Researcher: The target is glutathione peroxidase from Tremellomycetes.

Target sequence: MSDIYSFKVQLPKGELDLAPYKTNGKDLLFVNVASKCGLTPQYKDLQALQDKDGDKLQIIGFPCNQFKNQEPGSDEEIQSFCQVNYGVTFPIAKKGDVNGPDTQPIWKYLKAHAEPPVENIDWNFSKFLVKDGKITWFPAKTSKVVSSYYPDSGRGRGRADRQSDVAAKL

Starting minibinder: QSPEEIVEAELEAIKNGGDIDVLMQAIVAVLDAKDAENPDIDKDDFYEAFQELHNLIPGNEEEPTQEELDAKIEALKEAMKKL

Predicted structure:
């Protein structure tokens, strides 16, 4: 019976309560991440999106070691890696599972309530956008398609065009 | 030596057991240069090509054939030209 905003994200030091995001005008982007992946440079794209659209969007990274053991470090090592190598400023959660019997409750919710539902996360850097009462999944390889949901006056295509494009690819 | 030339040299080294971390640093330098030229650049095909190559590098159960490795290296070089 809970919605996505009833969850609290466990951080290495403390937690991030999602309840304020129900009414504060910011969408949520949940990304499972890894430090030793070919897609790890996507941290640059995610940080650029956070810098550009942080008034409308909060990105939250979820380290996960389930994809070829590409996130072996401690929570503290992962925090340092993201900040030092990629300048990440958005919250990075404690490491946890996104597939299998020990899947974090928030990831069970995201997979079950995406439109369409996602049975298994495909790889590192899969993304769920929570926007306008809808949860949309984006495949691991996508680095720029989410930004089309946040155009400015001088920069891009409208949200409908991008959302339609993503739906066709899924 | 351009960032692209460094990547190509490290790709040759990978064929002979080269250091994946050195290749990653060179890849990041290419992406940084391209972002500086065009912040709206679409990197998705490049990421897919690099991910496919990265998945072949030792640390999994199977060693790639030379043909598999060469094919992914060439696909990455082609994707890099399109950045």
């Amino acid at each position: 019976m809970s919605d996505i905003y009833s969850f609290k994200v466990q951080l290495p030091k403390g937690e991030l309560d999602l309840a304020p995001y129900k009414t504060n005008g910011k969408d949520l982007l949940f990304v499972n991440v890894a430090s030793k992946c070919g897609l790890t440079p996507q941290y640059k794209d995610l940080q650029a999106l956070q810098d550009k659209d942080g008034d409308k969007l909060q990105i939250i990274g979820f380290p996960c070691n389930q994809f070829k053991n590409q996130e072996p470090g401690s929570d503290e090592e992962i925090q340092s890696f993201c900040q030092v190598n990629y300048g990440v400023t958005f919250p990075i959660a404690k490491k946890g599972d996104v597939n299998g019997p020990d899947t974090q409750p928030i990831w069970k919710y995201l997979k079950a309530h995406a439109e369409p539902p996602v049975e298994n996360i495909d790889w590192n850097f899969s993304k769920f956008l929570v926007k306008d009462g809808k949860i949309t999944w984006f495949p691991a390889k996508t680095s720029k398609v989410v930004s089309s949901y946040y155009p400015d006056s001088g920069r891009g295509r409208g949200r409908a065009d991008r959302q339609s494009d993503v739906a066709a690819k899924l | 030596q351009s960032p692209e030339e460094i990547v190509e040299a490290e790709l040759e080294a990978i064929k002979n057991g080269g250091d994946i971390d050195v290749l990653m640093q060179a890849i990041v330098a290419v992406l940084d240069a391209k972002d500086a030229e065009n912040p709206d650049i679409d990197k998705d095909d490049f990421y897919e090509a690099f991910q496919e190559l990265h998945n072949l590098i030792p640390g999994n159960e199977e060693e790639p054939t030379q043909e598999e490795l060469d094919a992914k290296i060439e696909a990455l070089k082609e994707a890099m030209k399109k950045l």

Modeller: All structures and outcomes here are computed predictions, untested by experiment.

Researcher: Is the binder predicted to bind better with isoleucine in place of Tyr47?

Modeller: No, far worse, with no reliable placement on the target. In the binder's third helix, Tyr47 lies against the target's Leu39, Pro41, Gln42, Asp45 and Ser143, and hydrogen-bonds to that Asp45. Isoleucine probably cannot replace either the broad ring or its hydroxyl.

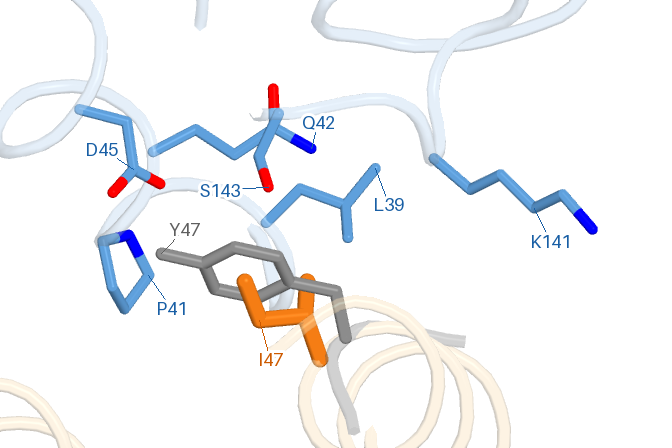
Isoleucine (orange) in place of Tyr47 (gray), overlaid on the earlier pose, with target residues (blue) including Leu39, Pro41 and Asp45. Only one of the repeated predictions is pictured each time, with dashes for its possible hydrogen bonds; only those that persist from model to model count as bonds in the text.

Researcher: How does a variant with glutamate in place of Asp40 and isoleucine in place of Glu48 fare against the working design?

Modeller: About equally, by prediction, so neither mutation is kept. Loop residue Asp40 has no lasting contact, whereas glutamate forms a salt bridge and a backbone hydrogen bond with the target's Lys144, though near its like-charged Asp152. In the third helix, Ile48 still touches the target's Lys141 but loses Glu48's salt bridge. Gains and losses may cancel.

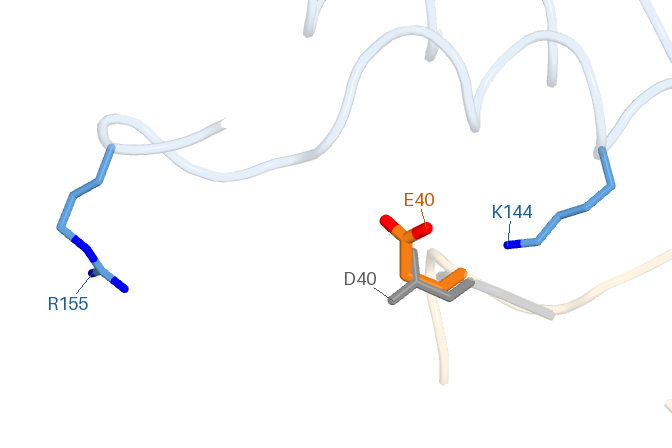
Glutamate in place of Asp40, with the target's Lys144 and Arg155.

Researcher: Is histidine in place of Lys43 expected to make the binder stickier?

Modeller: No, less sticky in the prediction. Lys43, in the third helix, forms a salt bridge with the target's Asp45, which the shorter, mostly uncharged histidine only grazes. A new bridge from the binder's Asp35 to the target's Lys44 apparently does not compensate.

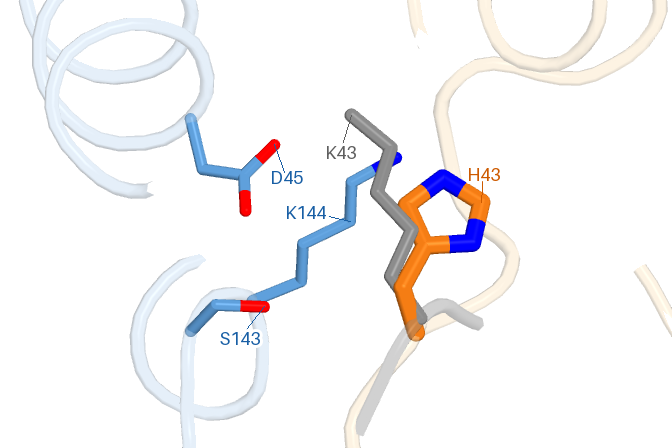
Histidine in place of Lys43, with the target's Asp45, Ser143 and Lys144.

Researcher: Does predicted binding improve with glutamate in place of Ile41?

Modeller: No, it gets worse. Either side chain at this loop position only brushes the target's Lys144. The binder's Lys43 now sits near that same lysine, which could be repulsive, but the contacts offer no clear explanation.

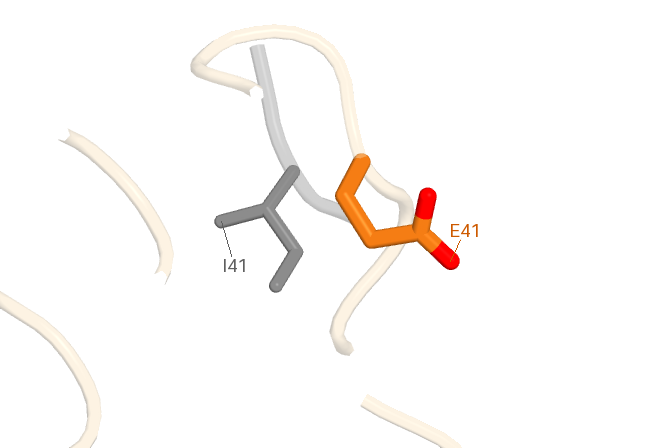
Glutamate in place of Ile41, with no target residue close enough to draw.

Researcher: How does the design fare with glutamine in place of Asp44?

Modeller: Far worse, with no dependable complex predicted. Asp44, in the binder's third helix, rests against the target's Thr142 and hydrogen-bonds to both the backbone and side chain of Ser143. That loop seems to suit a short, charged acceptor, and glutamine is longer and neutral.

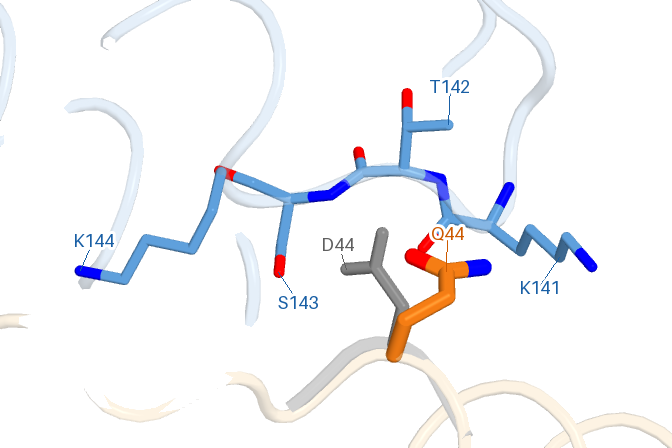
Glutamine in place of Asp44, overlaid on the earlier pose, with the target's loop from Lys141 to Lys144.

Researcher: Would tryptophan in place of Asp32 make it stickier?

Modeller: No, far less sticky, as modelled. Asp32, in the second helix, makes a salt bridge with the target's Lys44. With tryptophan the binder adopts a different pose, the ring lying against the target's Lys134 and Tyr149. Trading a charge for a bulky aromatic probably undermines the original arrangement.

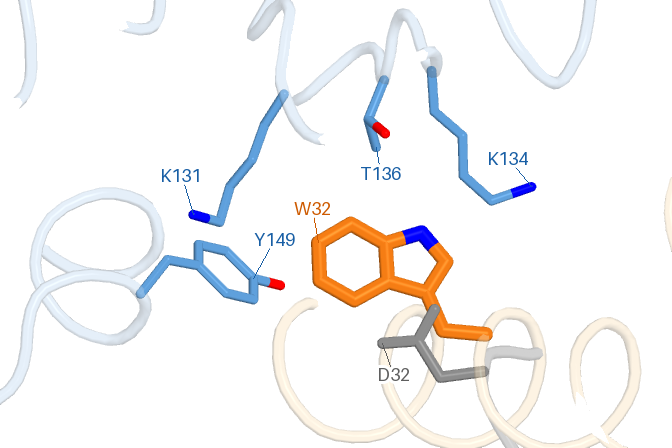
Tryptophan in place of Asp32, with the old binder overlaid on the new pose, near the target's Lys134 and Tyr149.

Researcher: Is binding predicted to be better with valine in place of Met24 and arginine in place of His54?

Modeller: No, far worse, and the binder's position becomes uncertain. Met24, in the second helix, touches the target's Pro41, while His54, in the third, covers its Cys37 and Gly38. Valine may fall short, or arginine may be unwelcome near the target's Lys36, but this trial cannot separate them.

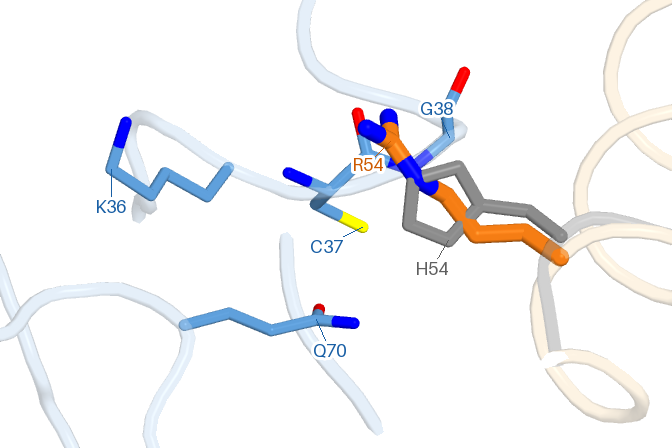
Arginine in place of His54, overlaid on the earlier pose, with the target's Lys36, Cys37, Gly38 and Gln70.

Researcher: How does glutamate in place of Asp32 compare with the working design?

Modeller: It is predicted to fare about equally, and Asp32 stays. Glutamate preserves the salt bridge to the target's Lys44. Taken with the tryptophan result, this suggests that negative charge matters more here than exact length.

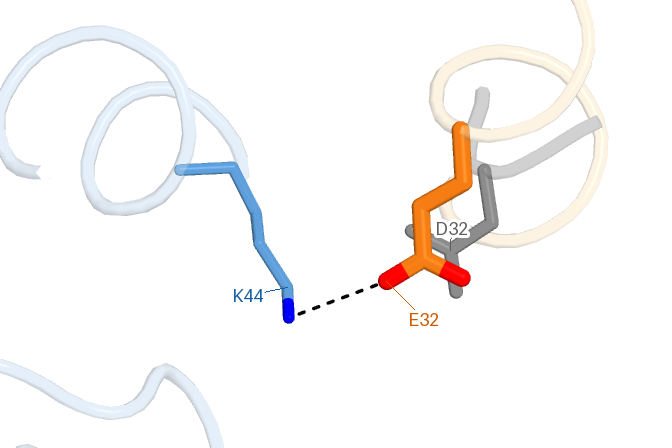
Glutamate in place of Asp32, with the target's Lys44.

Researcher: Do threonine in place of Ile41 and tryptophan in place of His54 make the binder stickier?

Modeller: Yes, stickier by prediction, and both enter the working design. Thr41 is as peripheral as isoleucine was. Trp54 keeps the contacts with the target's Cys37 and Gly38, extends to Lys36 and hydrogen-bonds to its backbone. The binder's Asn55 also gains contact with the target's Lys68 and a hydrogen bond to Gln70, although Tyr47 sits less closely against the target's Asp45. A larger ring with an NH donor plausibly suits this loop, but neither mutation is tested alone.

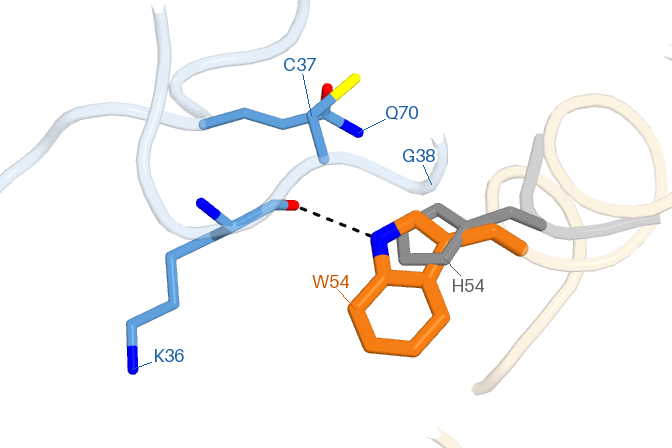
Tryptophan in place of His54, with the target's Lys36, Cys37, Gly38 and Gln70.

Researcher: Does the binder bind better in the prediction with proline in place of Asp35?

Modeller: No, far worse, and no convincing pose emerges. Asp35 sits near the target's Asp45, so the mutation removes a potential repulsion. But proline lacks a backbone NH and may distort the second helix, which carries the binder's Met24, Val28 and Asp32.

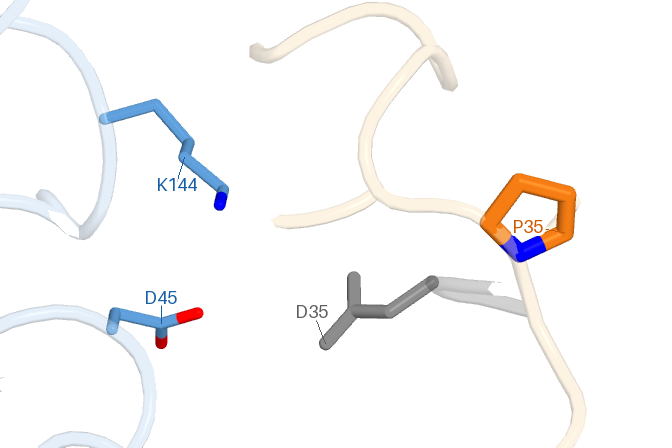
Proline in place of Asp35, overlaid on the earlier pose, with the target's Asp45 and Lys144.

Researcher: How does the variant with aspartate in place of Gln51 fare?

Modeller: Better, according to the prediction, so it becomes the working design. Gln51, in the third helix, already touches the target's Leu39 and Trp123 and hydrogen-bonds to the Gly38 backbone. Aspartate retains all this, nestles against Gly38 and adds a hydrogen bond to Trp123. The binder's Tyr47 also closes up to the target's Asp45 again. A compact carboxylate seems well placed to accept bonds from both backbone and indole NH groups.

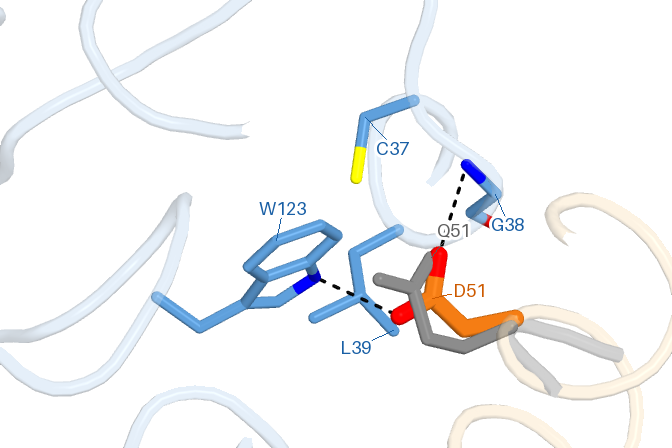
Aspartate in place of Gln51, with the target's Cys37, Gly38, Leu39 and Trp123.

Researcher: Is it stickier with methionine in place of Thr41 and asparagine in place of Tyr47?

Modeller: No, it is predicted to be far less sticky, without a trustworthy pose. Thr41 hardly meets the target, while Tyr47 spans the patch around the target's Leu39 and Pro41. Asparagine can hydrogen-bond but lacks the ring's reach and surface. The earlier isoleucine result makes losing tyrosine the likelier cause, though methionine may contribute.

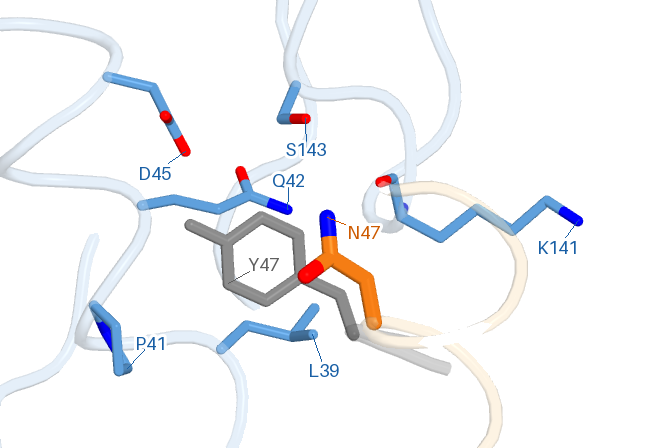
Asparagine in place of Tyr47, overlaid on the earlier pose, with target residues including Leu39, Pro41 and Asp45.

Researcher: Should we expect better binding with phenylalanine in place of Val28?

Modeller: No, predicted binding is worse. Val28, in the second helix, fits against the target's Pro41 and Lys44. Phenylalanine keeps Pro41 but exchanges Lys44 for Tyr86. Elsewhere, the binder's Tyr47 loses touch with the target's Ser143, and Asn55 with Lys68. Despite new contacts to the target's Lys44 and Lys144 from other residues, the bulky ring may nudge the binder out of its fit.

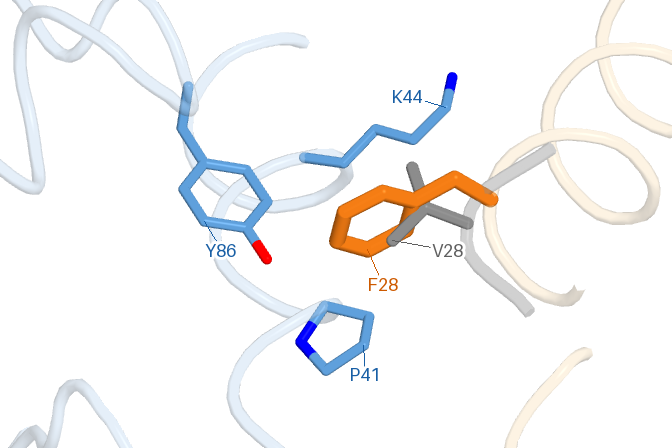
Phenylalanine in place of Val28, with the target's Pro41, Lys44 and Tyr86.

Researcher: How does it fare with alanine in place of Leu31 and isoleucine in place of Thr41?

Modeller: About equally in the prediction, and the working design stands. Leu31, in the second helix, only skims the target's Pro41, so alanine gives up little. Position 41 of the binder stays marginal. Restoring its isoleucine without evident cost hints that Trp54 drove the earlier gain, although the alanine complicates the comparison.

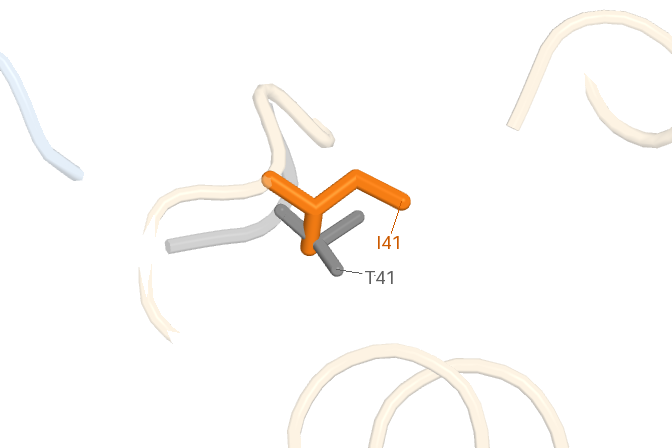
Isoleucine in place of Thr41, with no target residue near enough to show.

Researcher: Do isoleucine in place of Lys43 and arginine in place of Asn55 make it stickier?

Modeller: No, it is modelled as less sticky. Ile43 touches the target's Ser143 but cannot form the salt bridge to its Asp45. Arg55 stays against the target's Trp123 but loses Asn55's contact with Lys68 and hydrogen bond to Gln70. The binder's Trp54 also draws back from the target's Lys36. The lost bridge echoes the histidine trial, though either mutation could be responsible.

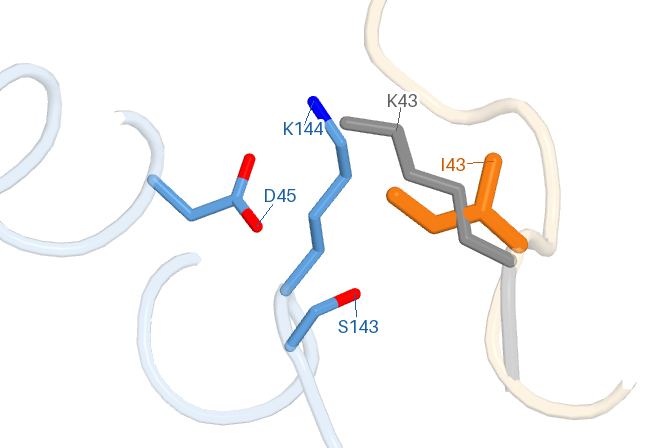
Isoleucine in place of Lys43, with the old binder overlaid on the new pose, beside the target's Asp45, Ser143 and Lys144.

Researcher: Is predicted binding better with tyrosine in place of Pro58 and serine in place of Gly59?

Modeller: Yes, better, and both are carried forward. Neither original residue, at the end of the third helix, holds a contact with the target. Tyr58 now lies along the target's Lys36, while Ser59 meets its Lys68 and hydrogen-bonds to Gln70. The interface grows, though the binder's Tyr47 eases off the target's Asp45. Replacing proline and glycine might also steady the helix, and the credit cannot be divided.

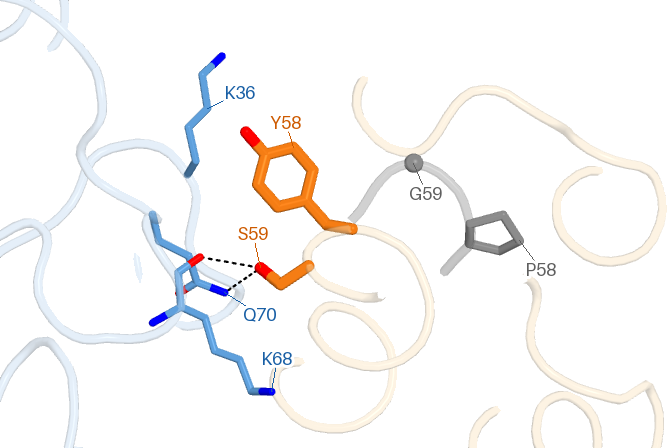
Tyrosine in place of Pro58 and serine in place of Gly59, with the old binder overlaid on the new pose, beside the target's Lys36, Lys68 and Gln70.

Researcher: How does the design fare with glutamate in place of Asp32 and methionine in place of Phe50?

Modeller: Worse, by prediction, so both are dropped. Glu32 keeps the salt bridge to the target's Lys44, with less close contact, and Met50, in the third helix, still touches the target's Gly38. However, the binder's Asp51 leaves Gly38 for a salt bridge with Lys141, and Trp54 loses its hydrogen bond to the Lys36 backbone. Glutamate alone made little difference in an earlier design, so losing the rigid ring is the likelier, though unproven, cause.

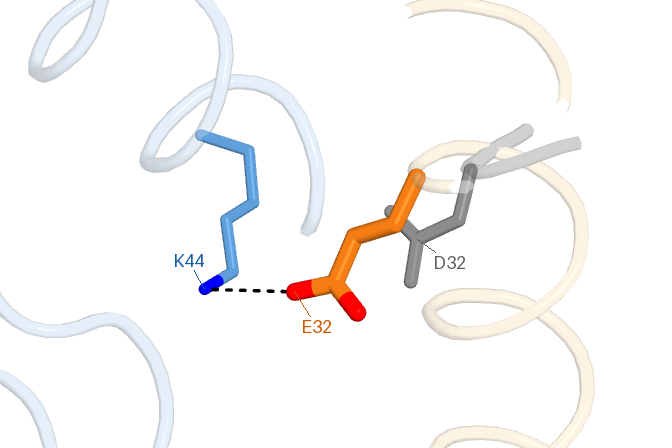
Glutamate in place of Asp32, beside the target's Lys44.

Researcher: Which design comes out best overall?

Modeller: The one carrying Thr41, Asp51, Trp54, Tyr58 and Ser59. It is predicted to bind far better than the starting design, with a confidently modelled interface.

Its sequence: QSPEEIVEAELEAIKNGGDIDVLMQAIVAVLDAKDAENPDTDKDDFYEAFDELWNLIYSNEEEPTQEELDAKIEALKEAMKKL

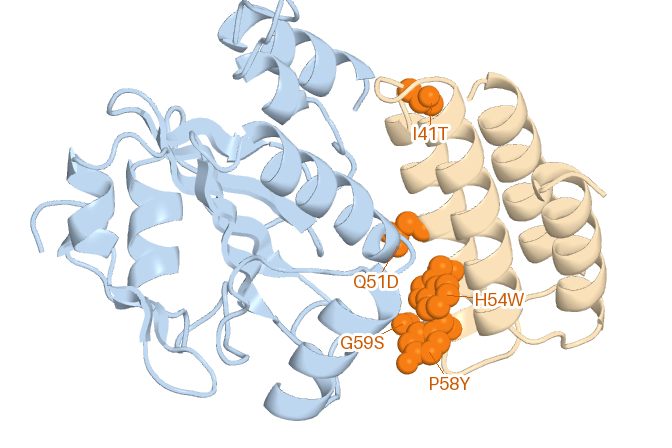
The whole final complex, with the target pale blue, the binder pale orange and side chains that differ from the start as orange spheres.

Researcher: What does this target want from a binder?

Modeller: The predictions favor a third helix anchored by Tyr47 over the target's Leu39 and Pro41, with short acceptors on either side: Asp44 for the target's Ser143, and Asp51 for its Gly38 and Trp123. Further along, they favor aromatics at binder positions 50, 54 and 58 against the target's Lys36 to Gly38 loop, and small polar residues at 55 and 59 for its Gln70, though these preferences rest on paired mutations.

They also favor complementary charges, with the binder's Lys43 facing the target's Asp45 and either acid at 32 facing its Lys44. Met24 and the compact Val28 supply nonpolar contact with the target's Pro41.

On the binder, the predictions argue against shrinking Tyr47, swapping Asp44 for a longer neutral residue, removing the charge at 43, adding bulky aromatics at 28 or 32, and placing proline at 35 or glutamate at 41.